Tuning a minibinder against a stress-response A/B barrel protein

Small side chains give a binder little to grip, and the site considered here has many of them. It lies on the stress-response A/B barrel domain-containing protein of Halioxenophilus aromaticivorans, where a helical stretch rich in alanine and glycine runs beside a strand. A binder must fit this surface while accommodating its exposed backbone, nonpolar patches and scattered charges.

Target sequence: MLEVSELMIKHVVLLRFKTDASKQSIEEFVAEVSELKAKIDVVQHFDHGAAATINTGKFDYGVVAEFASAEDYSRYIEHPAHLALAGKMGGLIDDAASLQFDC

Starting sequence of the 94-residue binder: QTRKEAFLEAAKGALLYAEMAAHYGGLYGVNVDDPLRFVKRSTEADLANKGITVDLTPYSEELQEIVELYRRSEEAHREADRRLEELAERVVSQ

Co-folded model of the target and the binder:
């Protein structure tokens, strides 16, 4: 049986902002992240937020998204809203980590 | 924000992101095989969100040269930082 519809794709991204990134630019970035699920219909689950007070790691921000398939993940990555957001990250972050896995 | 300022902000972000993704081998989920394609599409998308429509296709050759200049500049900057880090270790350990 090759029914892949039961396997989802989880996409996890962790970001660290540059120390000289302006508060306004970070706020604009976060607002655009908040709107991604509404703009990109292939996103099944979408959580994001700043590091909590208990955080002891080096990253400042996290995004967790879920997709029905690798094709849907690719459509998210190539979507104009995501492309614009990714470009903004080039000026704002100095470190990131990501992982995609089947779940 | 002027149209020129919006263009520069969008393009510089995309150029830096493309270089970073290429350096880390696809970190951030961006396809690094075609940095020019990403820079064009990311810049156009960001400007469209601001109500500015541009088509960068006629400028592809020049944009490719700029992509390469950013790559070389970022490589040089990283090397300078690396050397400064090594020097700092020697200086403060006396």
């Amino acid at each position: 049986m090759l029914e892949v519809s039961e396997l989802m794709i989880k996409h996890v991204v962790l970001l660290r902002f540059k120390t000289d990134a302006s508060k306004q630019s970070i706020e604009e970035f976060v607002a655009e992240v908040s709107e991604l699920k509404a703009k990109i219909d292939v996103v099944q689950h979408f959580d994001h937020g700043a590091a909590a007070t208990i955080n002891t790691g080096k990253f400042d921000y996290g995004v967790v998204a879920e997709f029905a398939s690798a094709e849907d993940y690719s459509r998210y990555i190539e979507h104009p809203a995501h492309l614009a957001l990714a470009g903004k990250m080039g000026g704002l972050i100095d470190d990131a980590a990501s992982l995609q896995f089947d779940c | 924000q002027t149209r020129k300022e919006a263009f520069l902000e969008a393009a510089k972000g995309a150029l830096l992101y493309a270089e970073m993704a290429a350096h880390y081998g696809g970190l951030y989920g961006v396809n690094v095989d075609d940095p020019l394609r990403f820079v064009k599409r990311s810049t156009e998308a960001d400007l469209a969100n601001k109500g500015i429509t541009v088509d960068l296709t006629p400028y592809s050759e020049e944009l490719q040269e700029i992509v390469e200049l950013y790559r070389r500049s970022e490589e040089a900057h990283r090397e300078a930082d690396r050397r400064l880090e090594e020097l700092a270790e020697r200086v403060v350990s006396q």

Every structure and outcome below is computed, and none is measured. Each step makes one or more swaps in the baseline, the best design so far, and compares the variant against it.

The first step is A45->N in the binder's second helix, where alanine rests against the target's P80 and A84. Modelled with the target, the variant appears to be a weaker binder. It has no reliable pose from which to read new contacts, but a larger, polar amide may fit poorly where a methyl group sat.

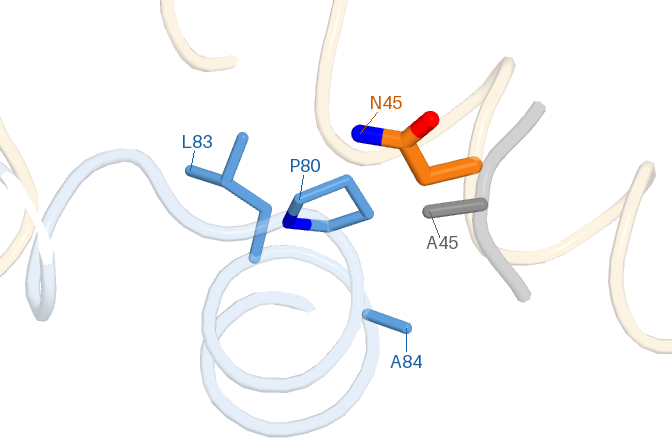
A45->N near target P80, L83 and A84, with the old side chain gray, the new one orange and the target's residues blue. Dashes in these pictures mark polar contacts in a single prediction; the text goes by what most predictions agree on, which may be fewer bonds.

Step two pairs R41->Y with K50->R, both in the second helix. R41 forms a salt bridge with target E78, hydrogen-bonds to its backbone and leans on L83, while K50 lies near the like-charged target K88. Predicted affinity falls sharply, and the pose is uncertain. Tyrosine cannot make the salt bridge and arginine keeps the positive charge near K88, but their effects cannot be separated.

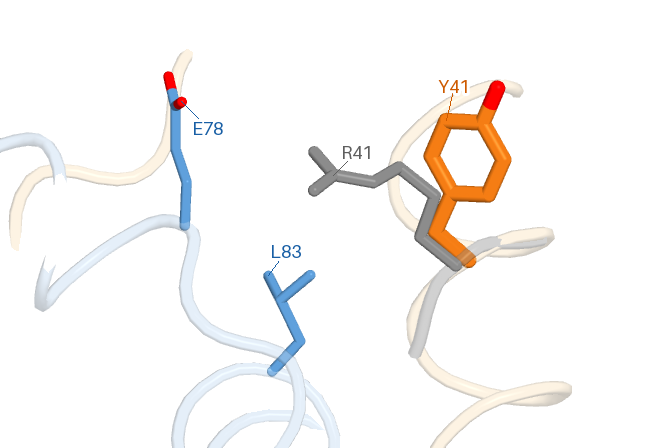
R41->Y with target E78 and L83.

Step three combines Y17->R and R41->N. Y17, in the first helix, lies against target A86 and M89, and R41 pairs with E78. In predicted binding, the variant falls far short of the baseline. No dependable pose emerges; placing a charge by nonpolar residues and removing one from beside E78 could both contribute.

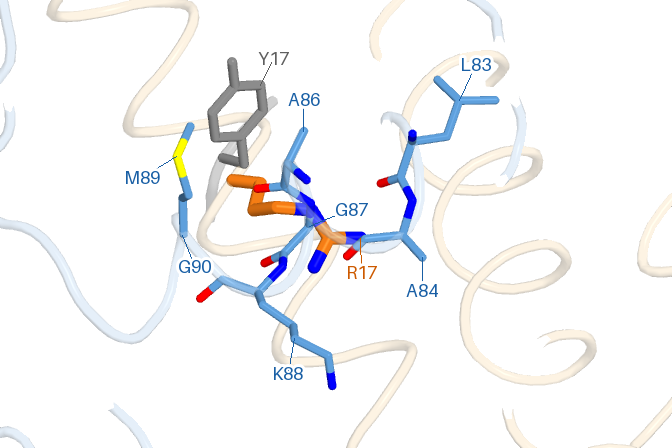
Y17->R, with the variant overlaid on the earlier design's pose, near target A86, G87, M89 and G90.

Next come A45->F and D46->F. Both original residues touch target A84, with A45 also meeting P80 and D46 forming a salt bridge to K88. Versus the baseline, the pair is predicted to bind worse. The placement is unresolved, though the rings may crowd this surface, and neither can pair with a lysine's charge.

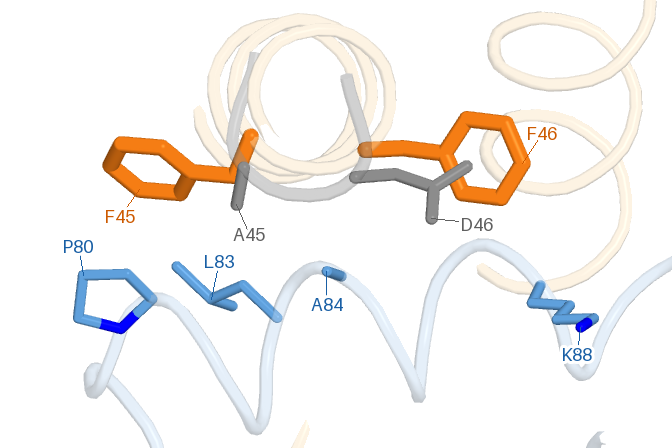
A45->F and D46->F with target P80, L83, A84 and K88.

Step five makes G13->A and S42->N. G13, in the first helix, grazes target G87, G90 and G91. S42, in the second, touches target L83 and hydrogen-bonds to its backbone. Together the swaps strongly disfavor predicted binding and leave no trustworthy pose. Each enlarges a small residue, so crowding at either position is plausible.

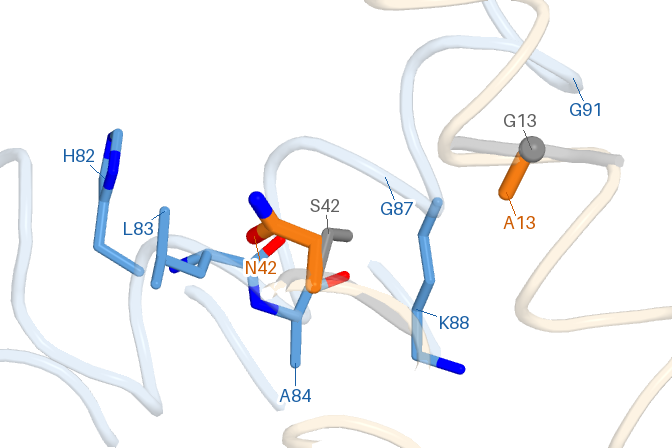
S42->N and G13->A, with the variant overlaid on the earlier design's pose, near target L83, A84, G87 and G91.

Step six joins Y17->V to F38->S. Y17 contacts target A86 and M89, while F38, in the second helix, covers L83 and A86. The modelled variant looks like a much weaker binder. Its pose is uncertain, and although it gives up considerable nonpolar surface, neither swap can be singled out.

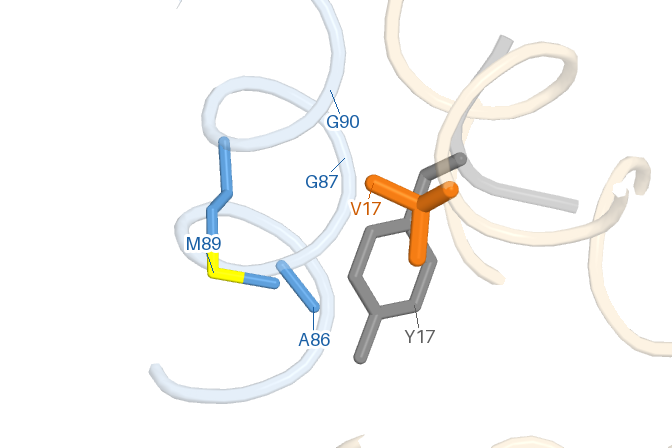
Y17->V with target A86, G87, M89 and G90.

With A45->T, step seven returns to the alanine facing target P80 and A84. Computed affinity drops steeply, without a convincing pose. Threonine branches close to the backbone and suits helices less well than alanine, which may matter in a tight space. Size alone does not explain why it fares worse than asparagine.

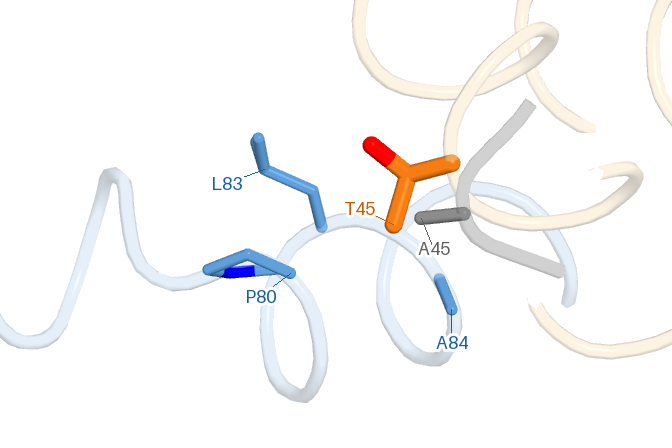
A45->T with target P80, L83 and A84.

Step eight is M20->R in the first helix, where methionine only brushes target G90 and I93. The variant's predicted binding parallels that of the baseline. Arginine hydrogen-bonds to the backbones of G90 and I93, but also approaches the positive target K18, so attraction and repulsion may cancel. The swap is not kept.

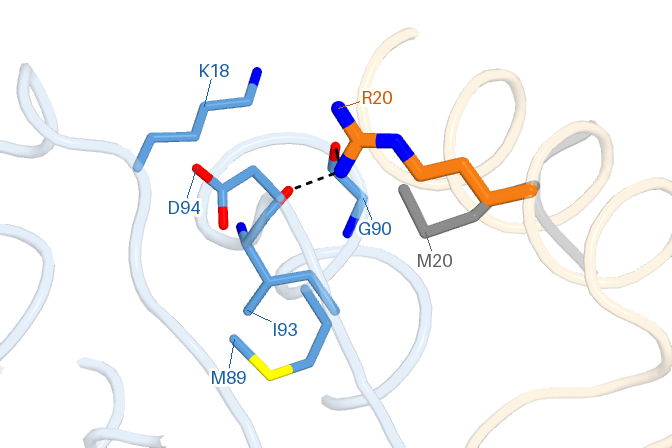
M20->R with target K18, M89, G90, I93 and D94.

Step nine, Y28->F, removes the hydroxyl from a binder loop residue that rests on target A96. The variant is expected to bind about as well as the baseline. The ring now meets target V13, H82 and M89, and the backbone of binder G26 gains a hydrogen bond to target S98. This looks like an exchange of comparable contacts, and Y28 stays.

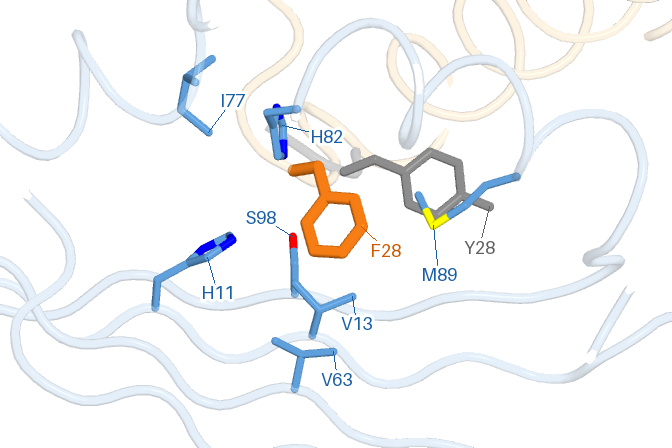
Y28->F with target V13, H82, M89 and S98.

Step ten makes R41->H alone, replacing the arginine that engages target E78 and L83. The swap disfavors binding in the model, and the pose is unreliable. Histidine is shorter and mostly uncharged at neutral pH, so it probably cannot reproduce the link to E78.

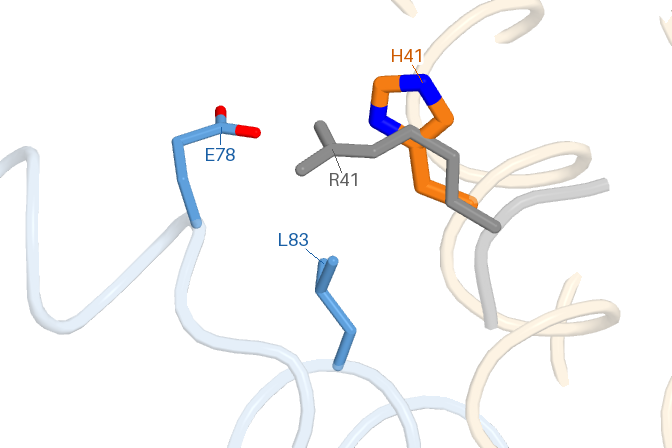
R41->H with target E78 and L83.

Step eleven, R41->N, tests asparagine against those same target partners, E78 and L83. This variant also seems a weaker binder when modelled, with no settled pose. An amide can donate hydrogen bonds, but it lacks arginine's reach and charge. The loss is milder than in step three, suggesting that Y17->R added to the cost there.

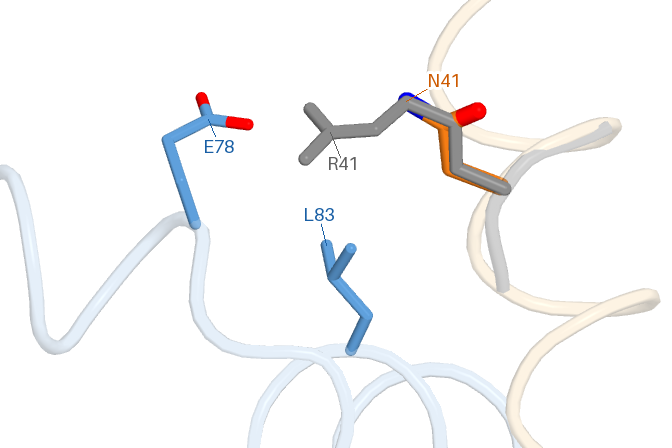
R41->N with target E78 and L83.

Step twelve is G13->T, at the glycine that skims target G87, G90 and G91. Predicted affinity decreases, and the complex cannot be placed with confidence. Glycine lets helices approach closely, and a side chain here may hold them apart.

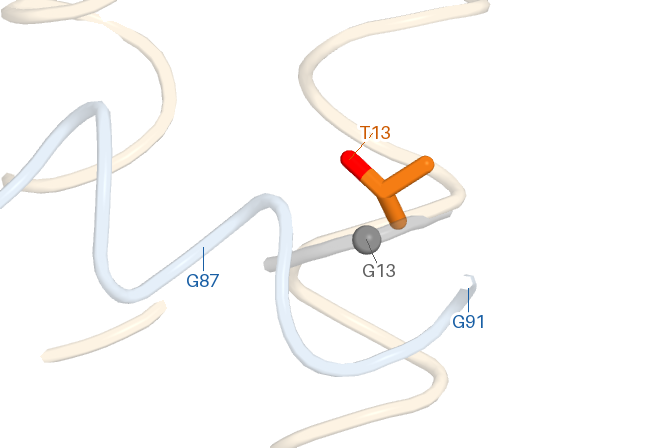
G13->T with target G87 and G91.

Step thirteen, S42->L, replaces the serine that touches target L83 and bonds to its backbone. The variant's computed binding greatly underperforms the baseline. There is no firm pose, but leucine adds bulk and has no side-chain hydrogen-bond donor, either of which could spoil the fit.

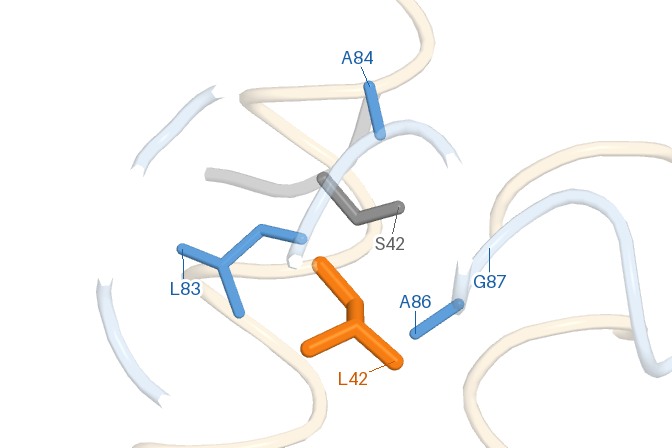
S42->L with target L83, A84, A86 and G87.

Step fourteen couples R41->K with S42->F, changing neighbors that both touch target L83 and that bond to E78 and L83 respectively. Versus the baseline, the pair is predicted to bind far worse, and its pose is doubtful. Lysine keeps the charge, and crowding by phenylalanine would fit the leucine result, but this step cannot show whether lysine alone would serve.

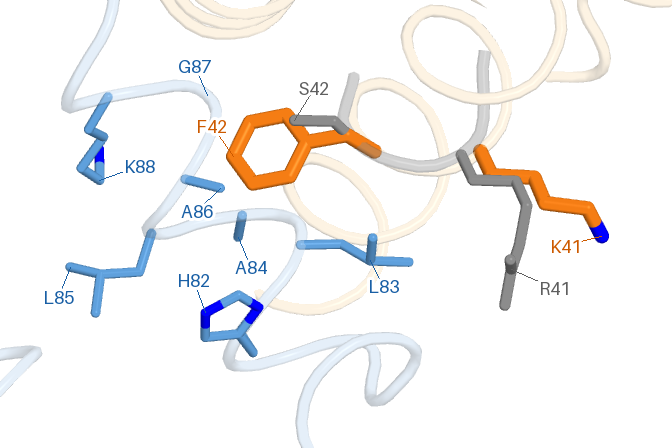
S42->F and R41->K, with the variant overlaid on the earlier design's pose, near target L83, A84, A86 and G87.

Step fifteen is Y17->T, replacing the ring that lies on target A86 and M89. The swap strongly favors predicted binding and gives a new baseline. Threonine still touches A86 and now hydrogen-bonds to the backbone at A86, G87 and G90. Binder A14 also gains a backbone-to-backbone hydrogen bond with target G87.

A short side chain probably lets the helices settle together while its hydroxyl reaches the exposed backbone. Valine has a similar shape without the hydroxyl, but it was tried only alongside F38->S, so that comparison cannot establish the hydroxyl's role.

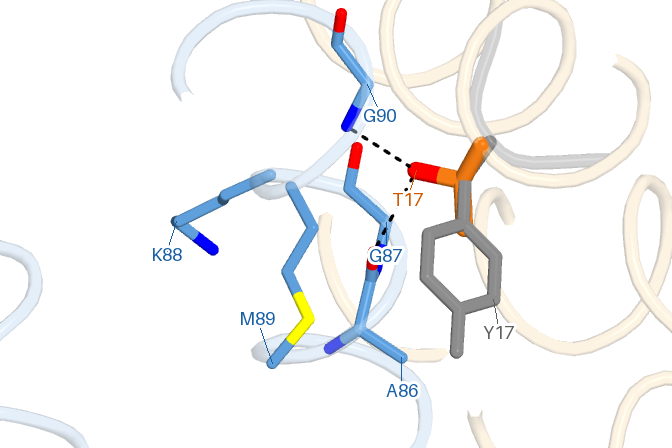
Y17->T with target A86, G87, K88, M89 and G90.

With T17 in place, step sixteen makes L16->A and D46->E. L16, in the first helix, contacts target G90, and D46 touches A84 and forms its salt bridge with K88. The modelled variant seems no different as a binder. Alanine still reaches G90, while glutamate lies along A84 and K88 without the salt bridge. The swaps may be individually neutral or may offset each other, and neither is kept.

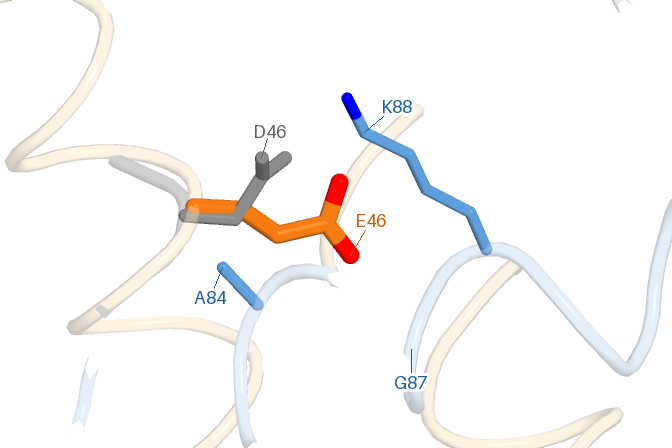
D46->E with target A84, G87 and K88.

Step seventeen is Y24->L in the first helix, where tyrosine hydrogen-bonds to target D95 in the baseline. Predicted affinity is maintained. Leucine only grazes D95 and A96, and binder T17 loses its packing against A86. However, binder M20 picks up target M89, and binder Y28 picks up target H11 and V13. These gains may balance the losses, and the baseline is unchanged.

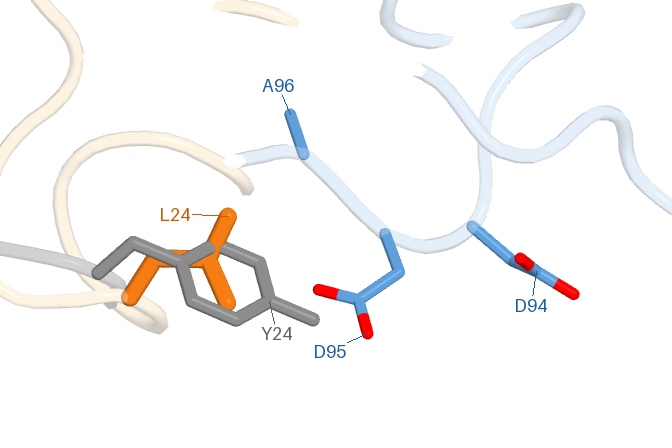
Y24->L with target D94, D95 and A96.

Step eighteen revisits M20->R, with the methionine now resting on target I93 and D95. The variant outperforms the baseline in predicted binding and replaces it. Arginine lies against G90 and hydrogen-bonds to the I93 backbone, although it is still near target K18. Binder T17 gains contact with G87, and binder Y28 with I93.

The same swap made no appreciable difference in step eight. T17 may have shifted the helix into a position where arginine helps, which shows why a neutral swap can be worth retesting after its surroundings change.

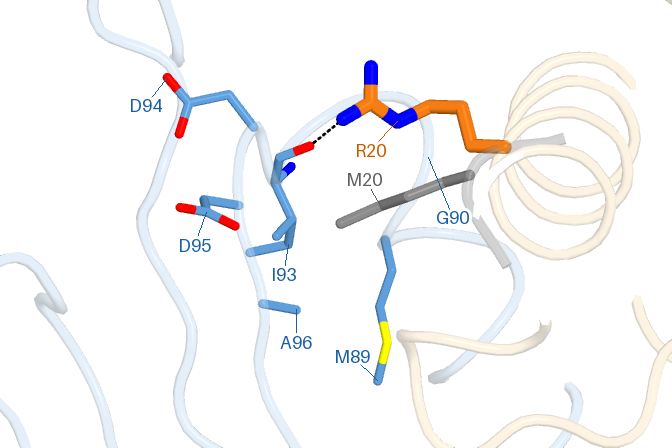
M20->R with target G90, I93, D94 and D95.

Step nineteen combines D46->E with H77->R. In this baseline, D46 touches target A84 and pairs with K88, but also sits near the like-charged target E32. H77, in the binder's fourth helix, has no consistent contact with the target. The variant is predicted to bind better than the baseline, and both swaps are kept.

E46 lies against A84 and K88, with neither the salt bridge nor the close approach to E32, and R77 makes no lasting contact. Binder L27 gains target A97 and S98, while T17 loses its packing on G87 and R20 its bond to I93. Relief of repulsion may help, but the contacts give no clear explanation, and neither swap was tried alone.

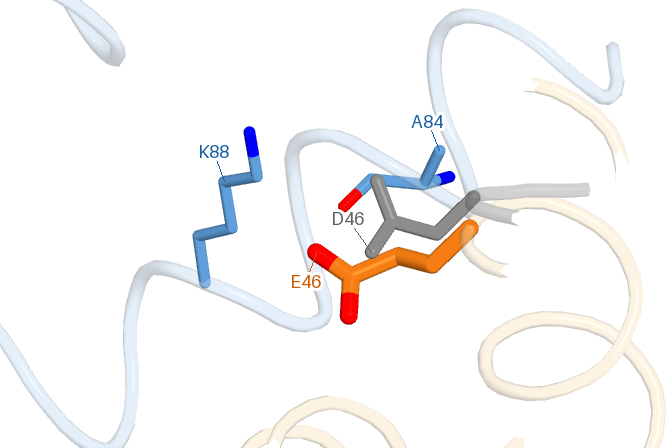
D46->E with target A84 and K88.

That variant is the best design overall, carrying Y17->T, M20->R, D46->E and H77->R. Its interface is modelled with confidence, and it is predicted to bind far better than the starting design.

Final sequence: QTRKEAFLEAAKGALLTAERAAHYGGLYGVNVDDPLRFVKRSTEAELANKGITVDLTPYSEELQEIVELYRRSEEARREADRRLEELAERVVSQ

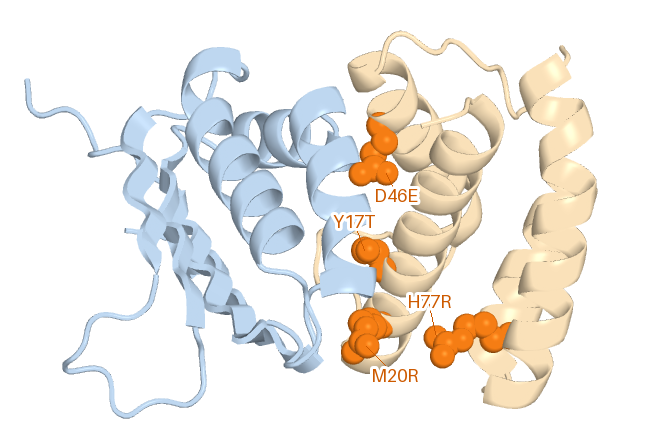
The whole final complex, with the target pale blue, the binder pale orange and the side chains that differ from the start as orange spheres.

For this target, the predictions favor a close fit that reaches the exposed backbone. In the binder's first helix, that means a small hydroxyl-bearing threonine at 17, bonding to target A86 and G90, and glycine at 13. With T17 present, they also favor arginine at 20, which reaches the G90 backbone in the final model. L16 and Y24 appear more tolerant of change.

In the second helix, they favor the long, positive R41 opposite target E78, the small, hydrogen-bonding S42 at L83, and alanine at 45 against P80 and A84. R37 also pairs with E78, F38 covers L83 and A86, and E46 lies along A84 and K88, though none was tested alone. In the binder's loop, L27 and an aromatic residue at 28 supply packing around target M89 and the strand from A96 to S98.

The predictions argue against adding bulk at binder positions 13, 42 and 45, or trading R41 for an uncharged residue. Since those variants lack reliable poses, the steric and electrostatic reasons for avoiding them remain inferences.